Variants of a minibinder against 2-hydroxychromene-2-carboxylate isomerase

The starting design was an 80-residue minibinder that laid its first helix across a gammaproteobacterial 2-hydroxychromene-2-carboxylate isomerase, with a smaller foothold on its second helix. All structures and effects were computed, not measured, with each effect coming from a comparison of predicted interfaces.

Target sequence: MATPITLYFDLVSPYAWLALHAVDAVAQATGRAVIVTPVAFGAILKRHGQPAPVDIPGKRAQIFDDIRWRAAERGLPFTGPPAHPFNPLHGLRLCLAVTDPAIRAVLARQLADAAWSQGRDLQQPQVVLDVAGHCGLPQAWAEAQLTDPGIKQALIDSTGQAADRGVFGVPTFALDGRLFWGNDRIPHLLAAARGEGPPP

Starting design: MSLRDEQLRQKLKKLLSVMKVYKRVFNVQSKQIGKEALETGSKKKLKELEKQFEQISDRYQQLRKEGKEDFKQIIKELME

Along the first helix, binder Glu6, Gln7 and Gln10 lay against the target loop around Gly75, while binder Lys14 and Ser17 made polar contacts with target Asp113 and Arg109. Binder residues from Val18 to Gln29 covered the target surface between Asp100 and Gln110 and the neighbouring stretch from Cys135 to Pro138. From the second helix, binder Arg59 reached target Gly133. This design was the first lead, and all mutations were in the binder.

Trial 1 changed Leu63 to Ser on the second helix, where the leucine grazed target Gly133, His134 and Gly136. Once serine was introduced, the predicted interaction persisted essentially unaltered, and the mutation was not kept. Ser63 made no lasting contact and the binder shifted, its Lys14 and Ser17 trading target Asp113 and Arg109 for His21 and Asp24. The new hydrogen bonds may have offset the losses.

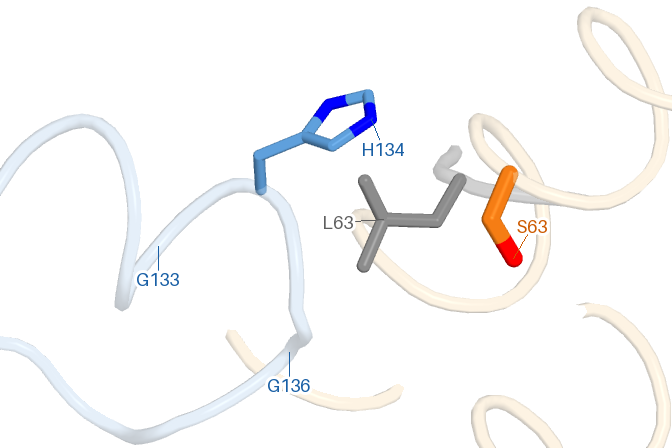
Leu63 to Ser beside target Gly133, His134 and Gly136, with the old side chain gray, the new one orange and target residues blue. Here and below, any dashes link polar atoms that lie close in one sampled model; some don't hold up in repeat predictions, and the text doesn't count them.

Trial 2 combined Lys14 to Ser with Val18 to Gln. The lysine had formed a salt bridge with target Asp113, and the valine had rested on target Val106 and Gln110. The computed verdict was roughly unchanged binding, so the current lead stood. Ser14 only brushed the target, but Gln18 hydrogen-bonded to the backbone of target His134, perhaps compensating for the missing salt bridge.

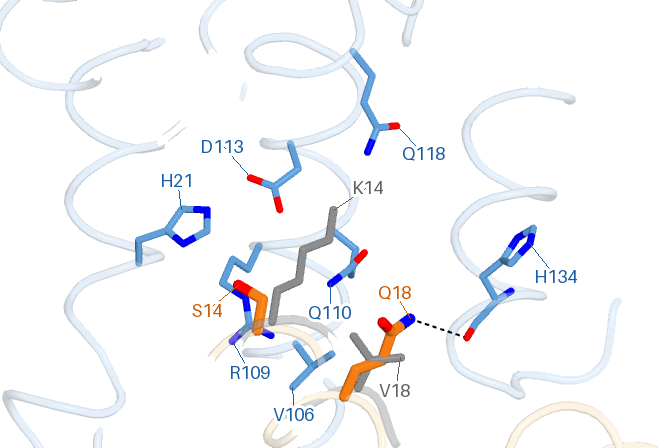
Lys14 to Ser and Val18 to Gln, with target residues including Val106, Gln110, Asp113 and His134.

Trial 3 changed Arg24 to Tyr. This first-helix arginine lay against target Asp100, Ala102 and Ile103 and formed a salt bridge with the aspartate. With tyrosine, predicted affinity fell sharply. The binder could not be placed reliably, possibly because a rigid, neutral ring cannot replace the charge pair.

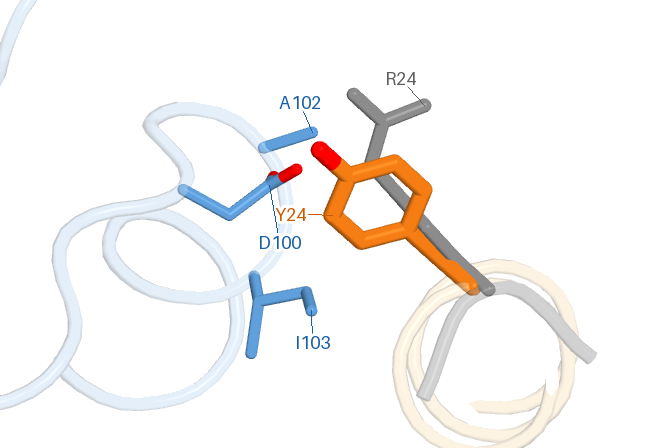
Arg24 to Tyr, laid onto the earlier design's pose, with target Asp100, Ala102 and Ile103.

Trial 4 changed Arg24 to Gln, replacing the same partner of target Asp100. What this did to modelled binding was weaken it greatly. No dependable arrangement emerged. Glutamine is flexible and polar but shorter and uncharged, which suggested that polarity alone was insufficient.

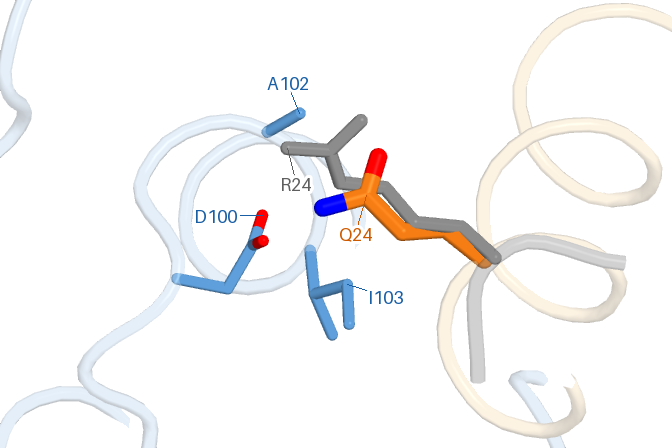
Arg24 to Gln, laid onto the earlier design's pose, with target Asp100, Ala102 and Ile103.

Trial 5 paired Val18 to Ala with Arg24 to Lys, altering the residues against target Val106 and Gln110 and around target Asp100. The predicted effect was strongly unfavorable for binding, and the binder's position became uncertain. Lysine keeps the charge without arginine's broad guanidinium group, and alanine offers less nonpolar surface than valine, so either could have been responsible.

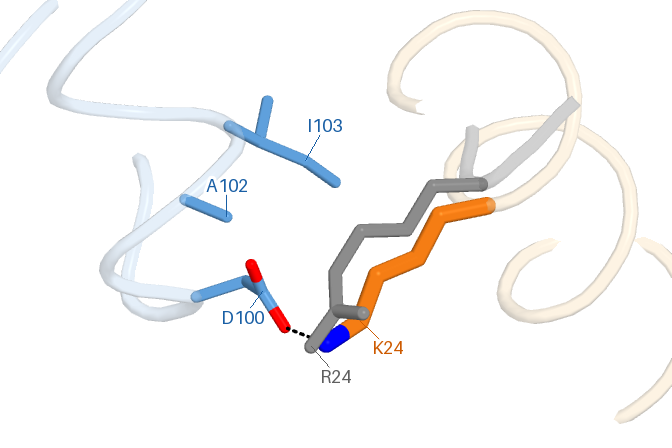
Arg24 to Lys beside target Asp100, Ala102 and Ile103.

Trial 6 changed Tyr22 to Gln on the first helix, where the ring had leaned on target Cys135. Once glutamine was introduced, the modelled interaction strengthened greatly, and this variant became the current lead. Gln22 kept that contact and added a hydrogen bond to the backbone of target His134. Backbone carbonyls near the end of a helix often lack partners, which probably made an amide a good fit.

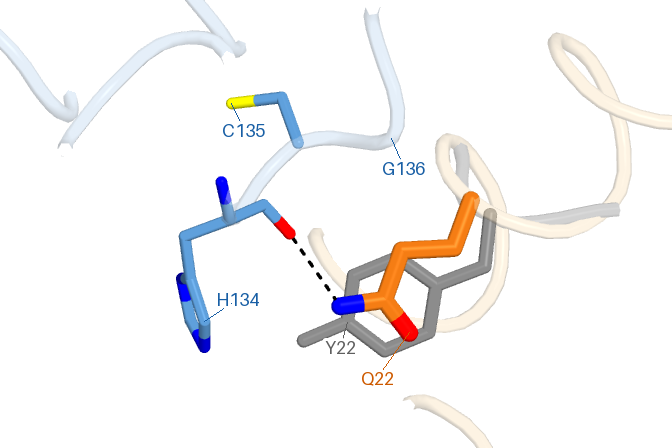
Tyr22 to Gln beside target His134, Cys135 and Gly136.

Trial 7 combined Leu3 to Val with Leu63 to Met. In the current lead, Leu3 touched target Ala72, while Leu63 skimmed target Gly133, His134 and Gly136. The verdict was reduced predicted binding. Met63 settled against target Gly136, but Val3 had no consistent partner, and binder Gln29 lost target Pro138. Shortening residue 3 may have mattered, though neither mutation was tested alone.

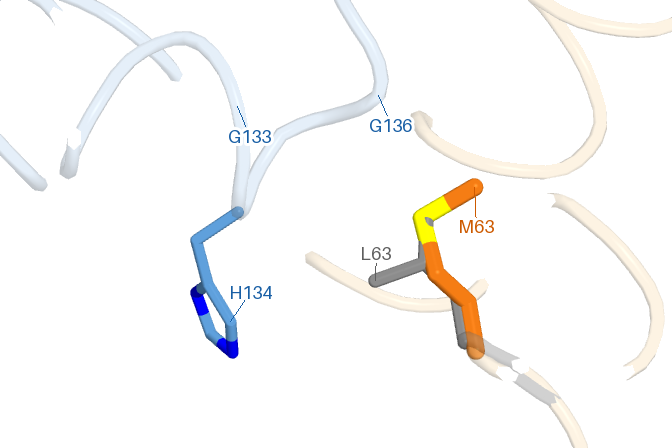
Leu63 to Met beside target Gly133, His134 and Gly136.

Trial 8 changed Gln29 to Phe and Arg59 to His. The glutamine had touched target Pro138, and the arginine had hydrogen-bonded to the backbone of target Gly133. With both mutations, predicted affinity rose, and they joined Gln22 in the current lead. Phe29 lay against target Leu137, Pro138 and Trp141, a nonpolar patch likely to suit an aromatic ring. His59 kept the hydrogen bond and nestled against target Gly133 and Gly136, while binder Ile56 reached target Pro138. Either mutation, or both, could have supplied the gain.

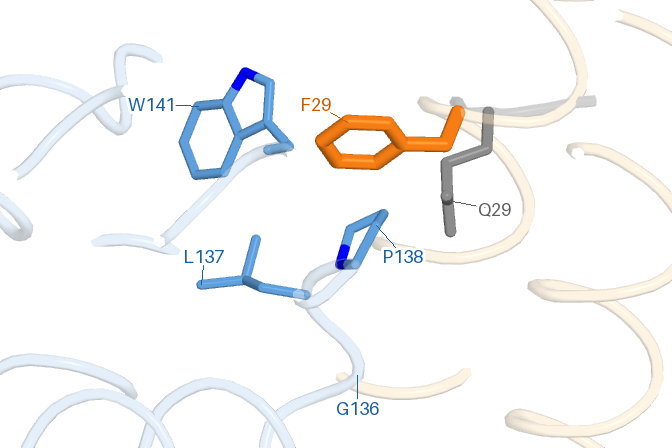
Gln29 to Phe beside target Gly136, Leu137, Pro138 and Trp141.

Trial 9 changed Gln22 to Leu, replacing the amide bonded to target His134. What leucine did to expected binding was weaken it severely. It still touched target Cys135 but could not make the hydrogen bond, and binder Lys14 lost its salt bridge. Nonpolar contact alone appeared inadequate here.

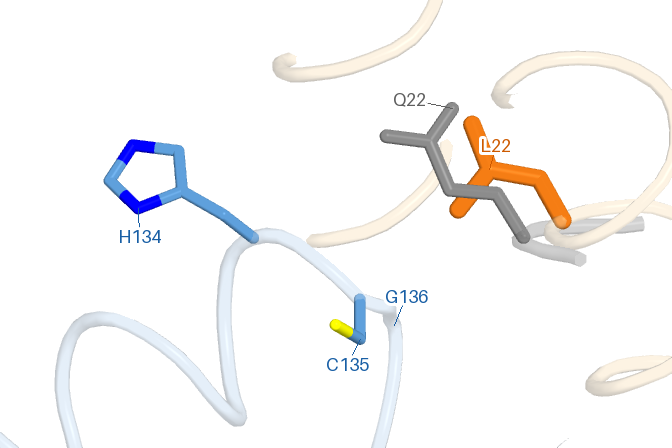
Gln22 to Leu beside target His134, Cys135 and Gly136.

Trial 10 paired Gln22 to Tyr with Leu63 to Met, replacing residues that both contacted target His134. The computed effect on binding was very unfavorable. Tyr22 rested on target Cys135 without the hydrogen bond, and Met63 met target Gly136. Given trial 6, the return to tyrosine probably explained much of the loss.

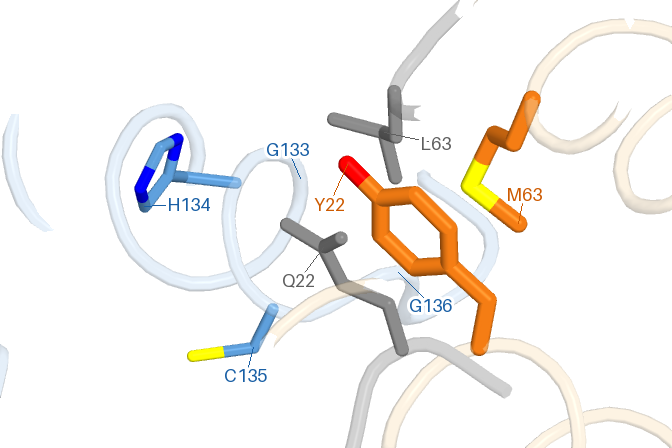
Gln22 to Tyr and Leu63 to Met beside target Gly133 through Gly136.

Trial 11 changed Leu63 to Pro, where the leucine sat against target His134. Once proline was introduced, the predicted interaction weakened drastically, leaving no trustworthy placement. Proline lacks the backbone hydrogen that a helix needs, so it may have distorted the second helix.

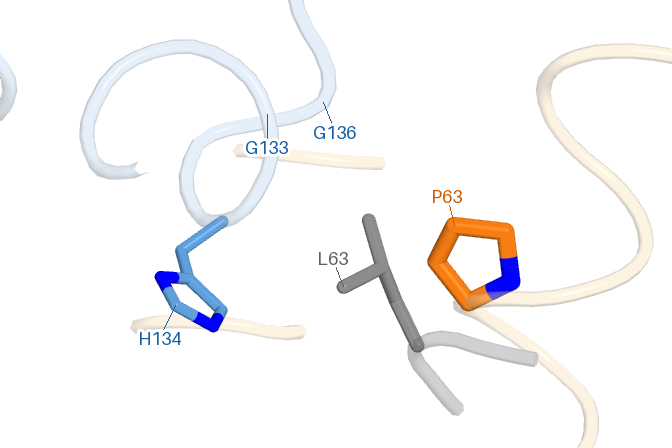
Leu63 to Pro beside target Gly133, His134 and Gly136.

Trial 12 changed His59 to Tyr. The histidine had touched target Gly133 and Gly136 and hydrogen-bonded to the former's backbone. The modelled verdict was reduced binding. Tyrosine made the same contacts, so these did not explain the result. Elsewhere the packing rearranged, and binder Leu63 lost target His134, perhaps to accommodate the larger ring.

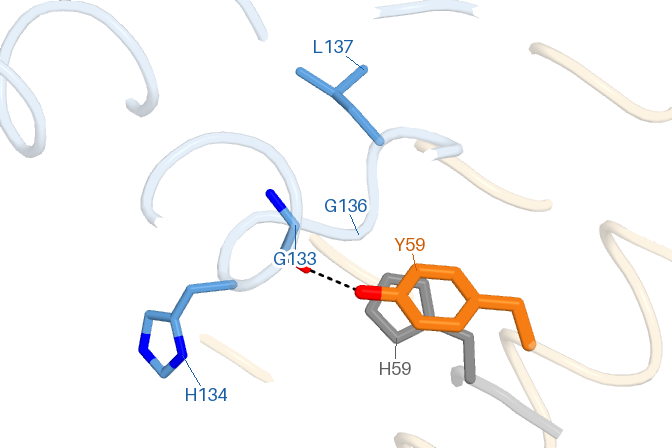
His59 to Tyr beside target Gly133, His134, Gly136 and Leu137.

Trial 13 combined Gln22 to Leu with Val25 to Ile. Gln22 had bonded to target His134, and Val25 had sat among target Ile103, Gly136 and Leu137. With this pair, computed affinity fell steeply, and the binding geometry was unresolved. Leu22 alone had already been costly, so the contribution of the bulkier isoleucine remained unclear.

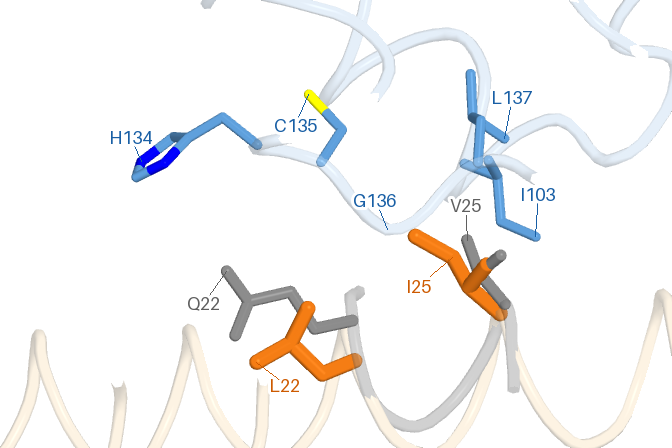
Gln22 to Leu and Val25 to Ile beside target Ile103 and His134 through Leu137.

Trial 14 changed Phe29 to Tyr, adding a hydroxyl to the ring that covered target Leu137, Pro138 and Trp141. What this did to predicted binding was weaken it. Tyr29 retained only the proline contact, plausibly because its polar tip was poorly suited to the nonpolar patch.

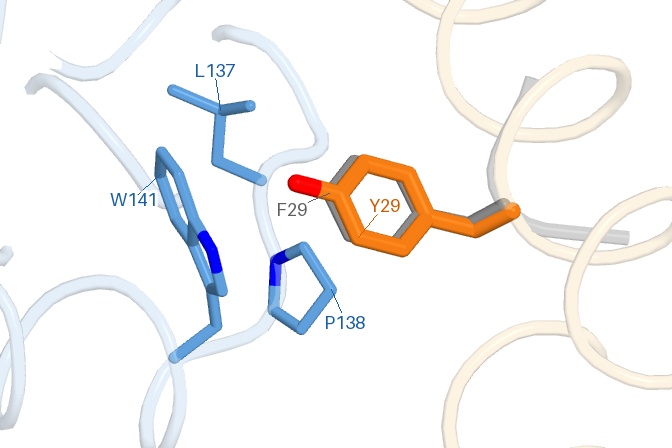
Phe29 to Tyr beside target Leu137, Pro138 and Trp141.

Trial 15 changed Phe29 to Leu at the same target patch. The expected effect was strongly unfavorable for binding. Leu29 reached only target Pro138, and binder Ile56 lost its contact with that proline. The position seemed to need phenylalanine's reach and flat face as well as its hydrophobicity.

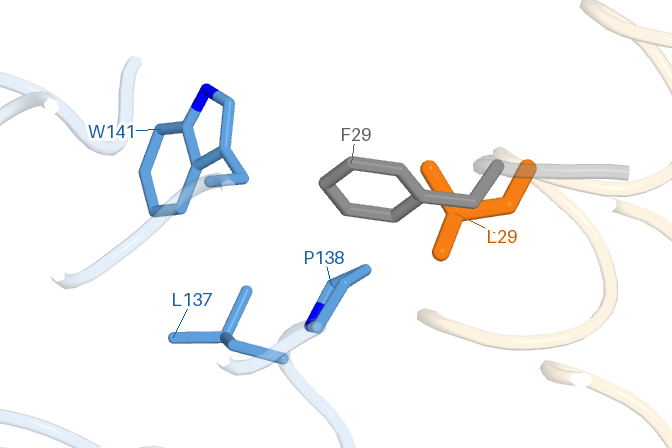
Phe29 to Leu beside target Leu137, Pro138 and Trp141.

Trial 16 changed Val18 to His, where the valine touched target Gln110. Once histidine was introduced, the modelled interaction weakened. His18 kept that contact, reached target His134 and Cys135, and hydrogen-bonded to the His134 backbone. However, binder Lys14 and Ser17 lost their bonds to target Asp113 and Arg109, which probably outweighed the local gains.

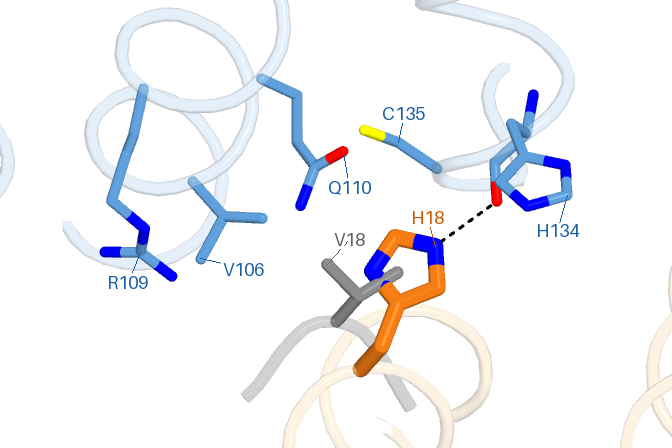
Val18 to His beside target Val106, Arg109, Gln110, His134 and Cys135.

Trial 17 changed Arg24 to Asn, where the arginine still spanned target Asp100, Ala102 and Ile103. The predicted verdict was reduced binding. Asn24 touched only target Ile103, again pointing to a need for length and charge. The loss was milder than in the earlier trials at this position, possibly because the current lead had better support elsewhere.

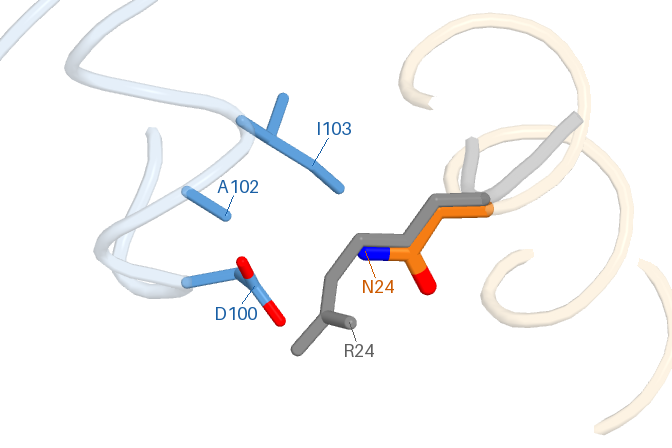
Arg24 to Asn beside target Asp100, Ala102 and Ile103.

The best design overall came from trial 8 and carried Tyr22 to Gln, Gln29 to Phe and Arg59 to His. It had a confidently modelled interface and was predicted to bind far better than the starting design.

Final design: MSLRDEQLRQKLKKLLSVMKVQKRVFNVFSKQIGKEALETGSKKKLKELEKQFEQISDHYQQLRKEGKEDFKQIIKELME

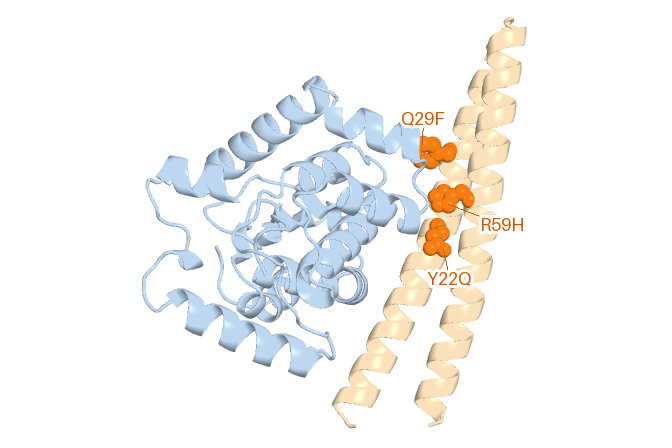
The whole final complex, with the target pale blue, the binder pale orange and side chains that differ from the start as orange spheres.

The predictions favored a binder anchored through positions 22, 24 and 29 of its first helix. They preferred glutamine at 22 to hydrogen-bond with the backbone of target His134, arginine at 24 to pair with target Asp100, and phenylalanine at 29 to cover target Leu137, Pro138 and Trp141. Binder valines at 18, 21 and 25 supplied compact packing, with Lys14 and Ser17 adding polar contacts. On the second helix, histidine at 59 fared better than tyrosine beside target Gly133, and position 63 tolerated serine in the starting design.

The same predictions argued against leucine or tyrosine at binder position 22, neutral replacements at 24, leucine or tyrosine at 29, and proline at 63. They also disfavored histidine at 18, where extra local contacts came with the loss of polar bonds elsewhere on the helix.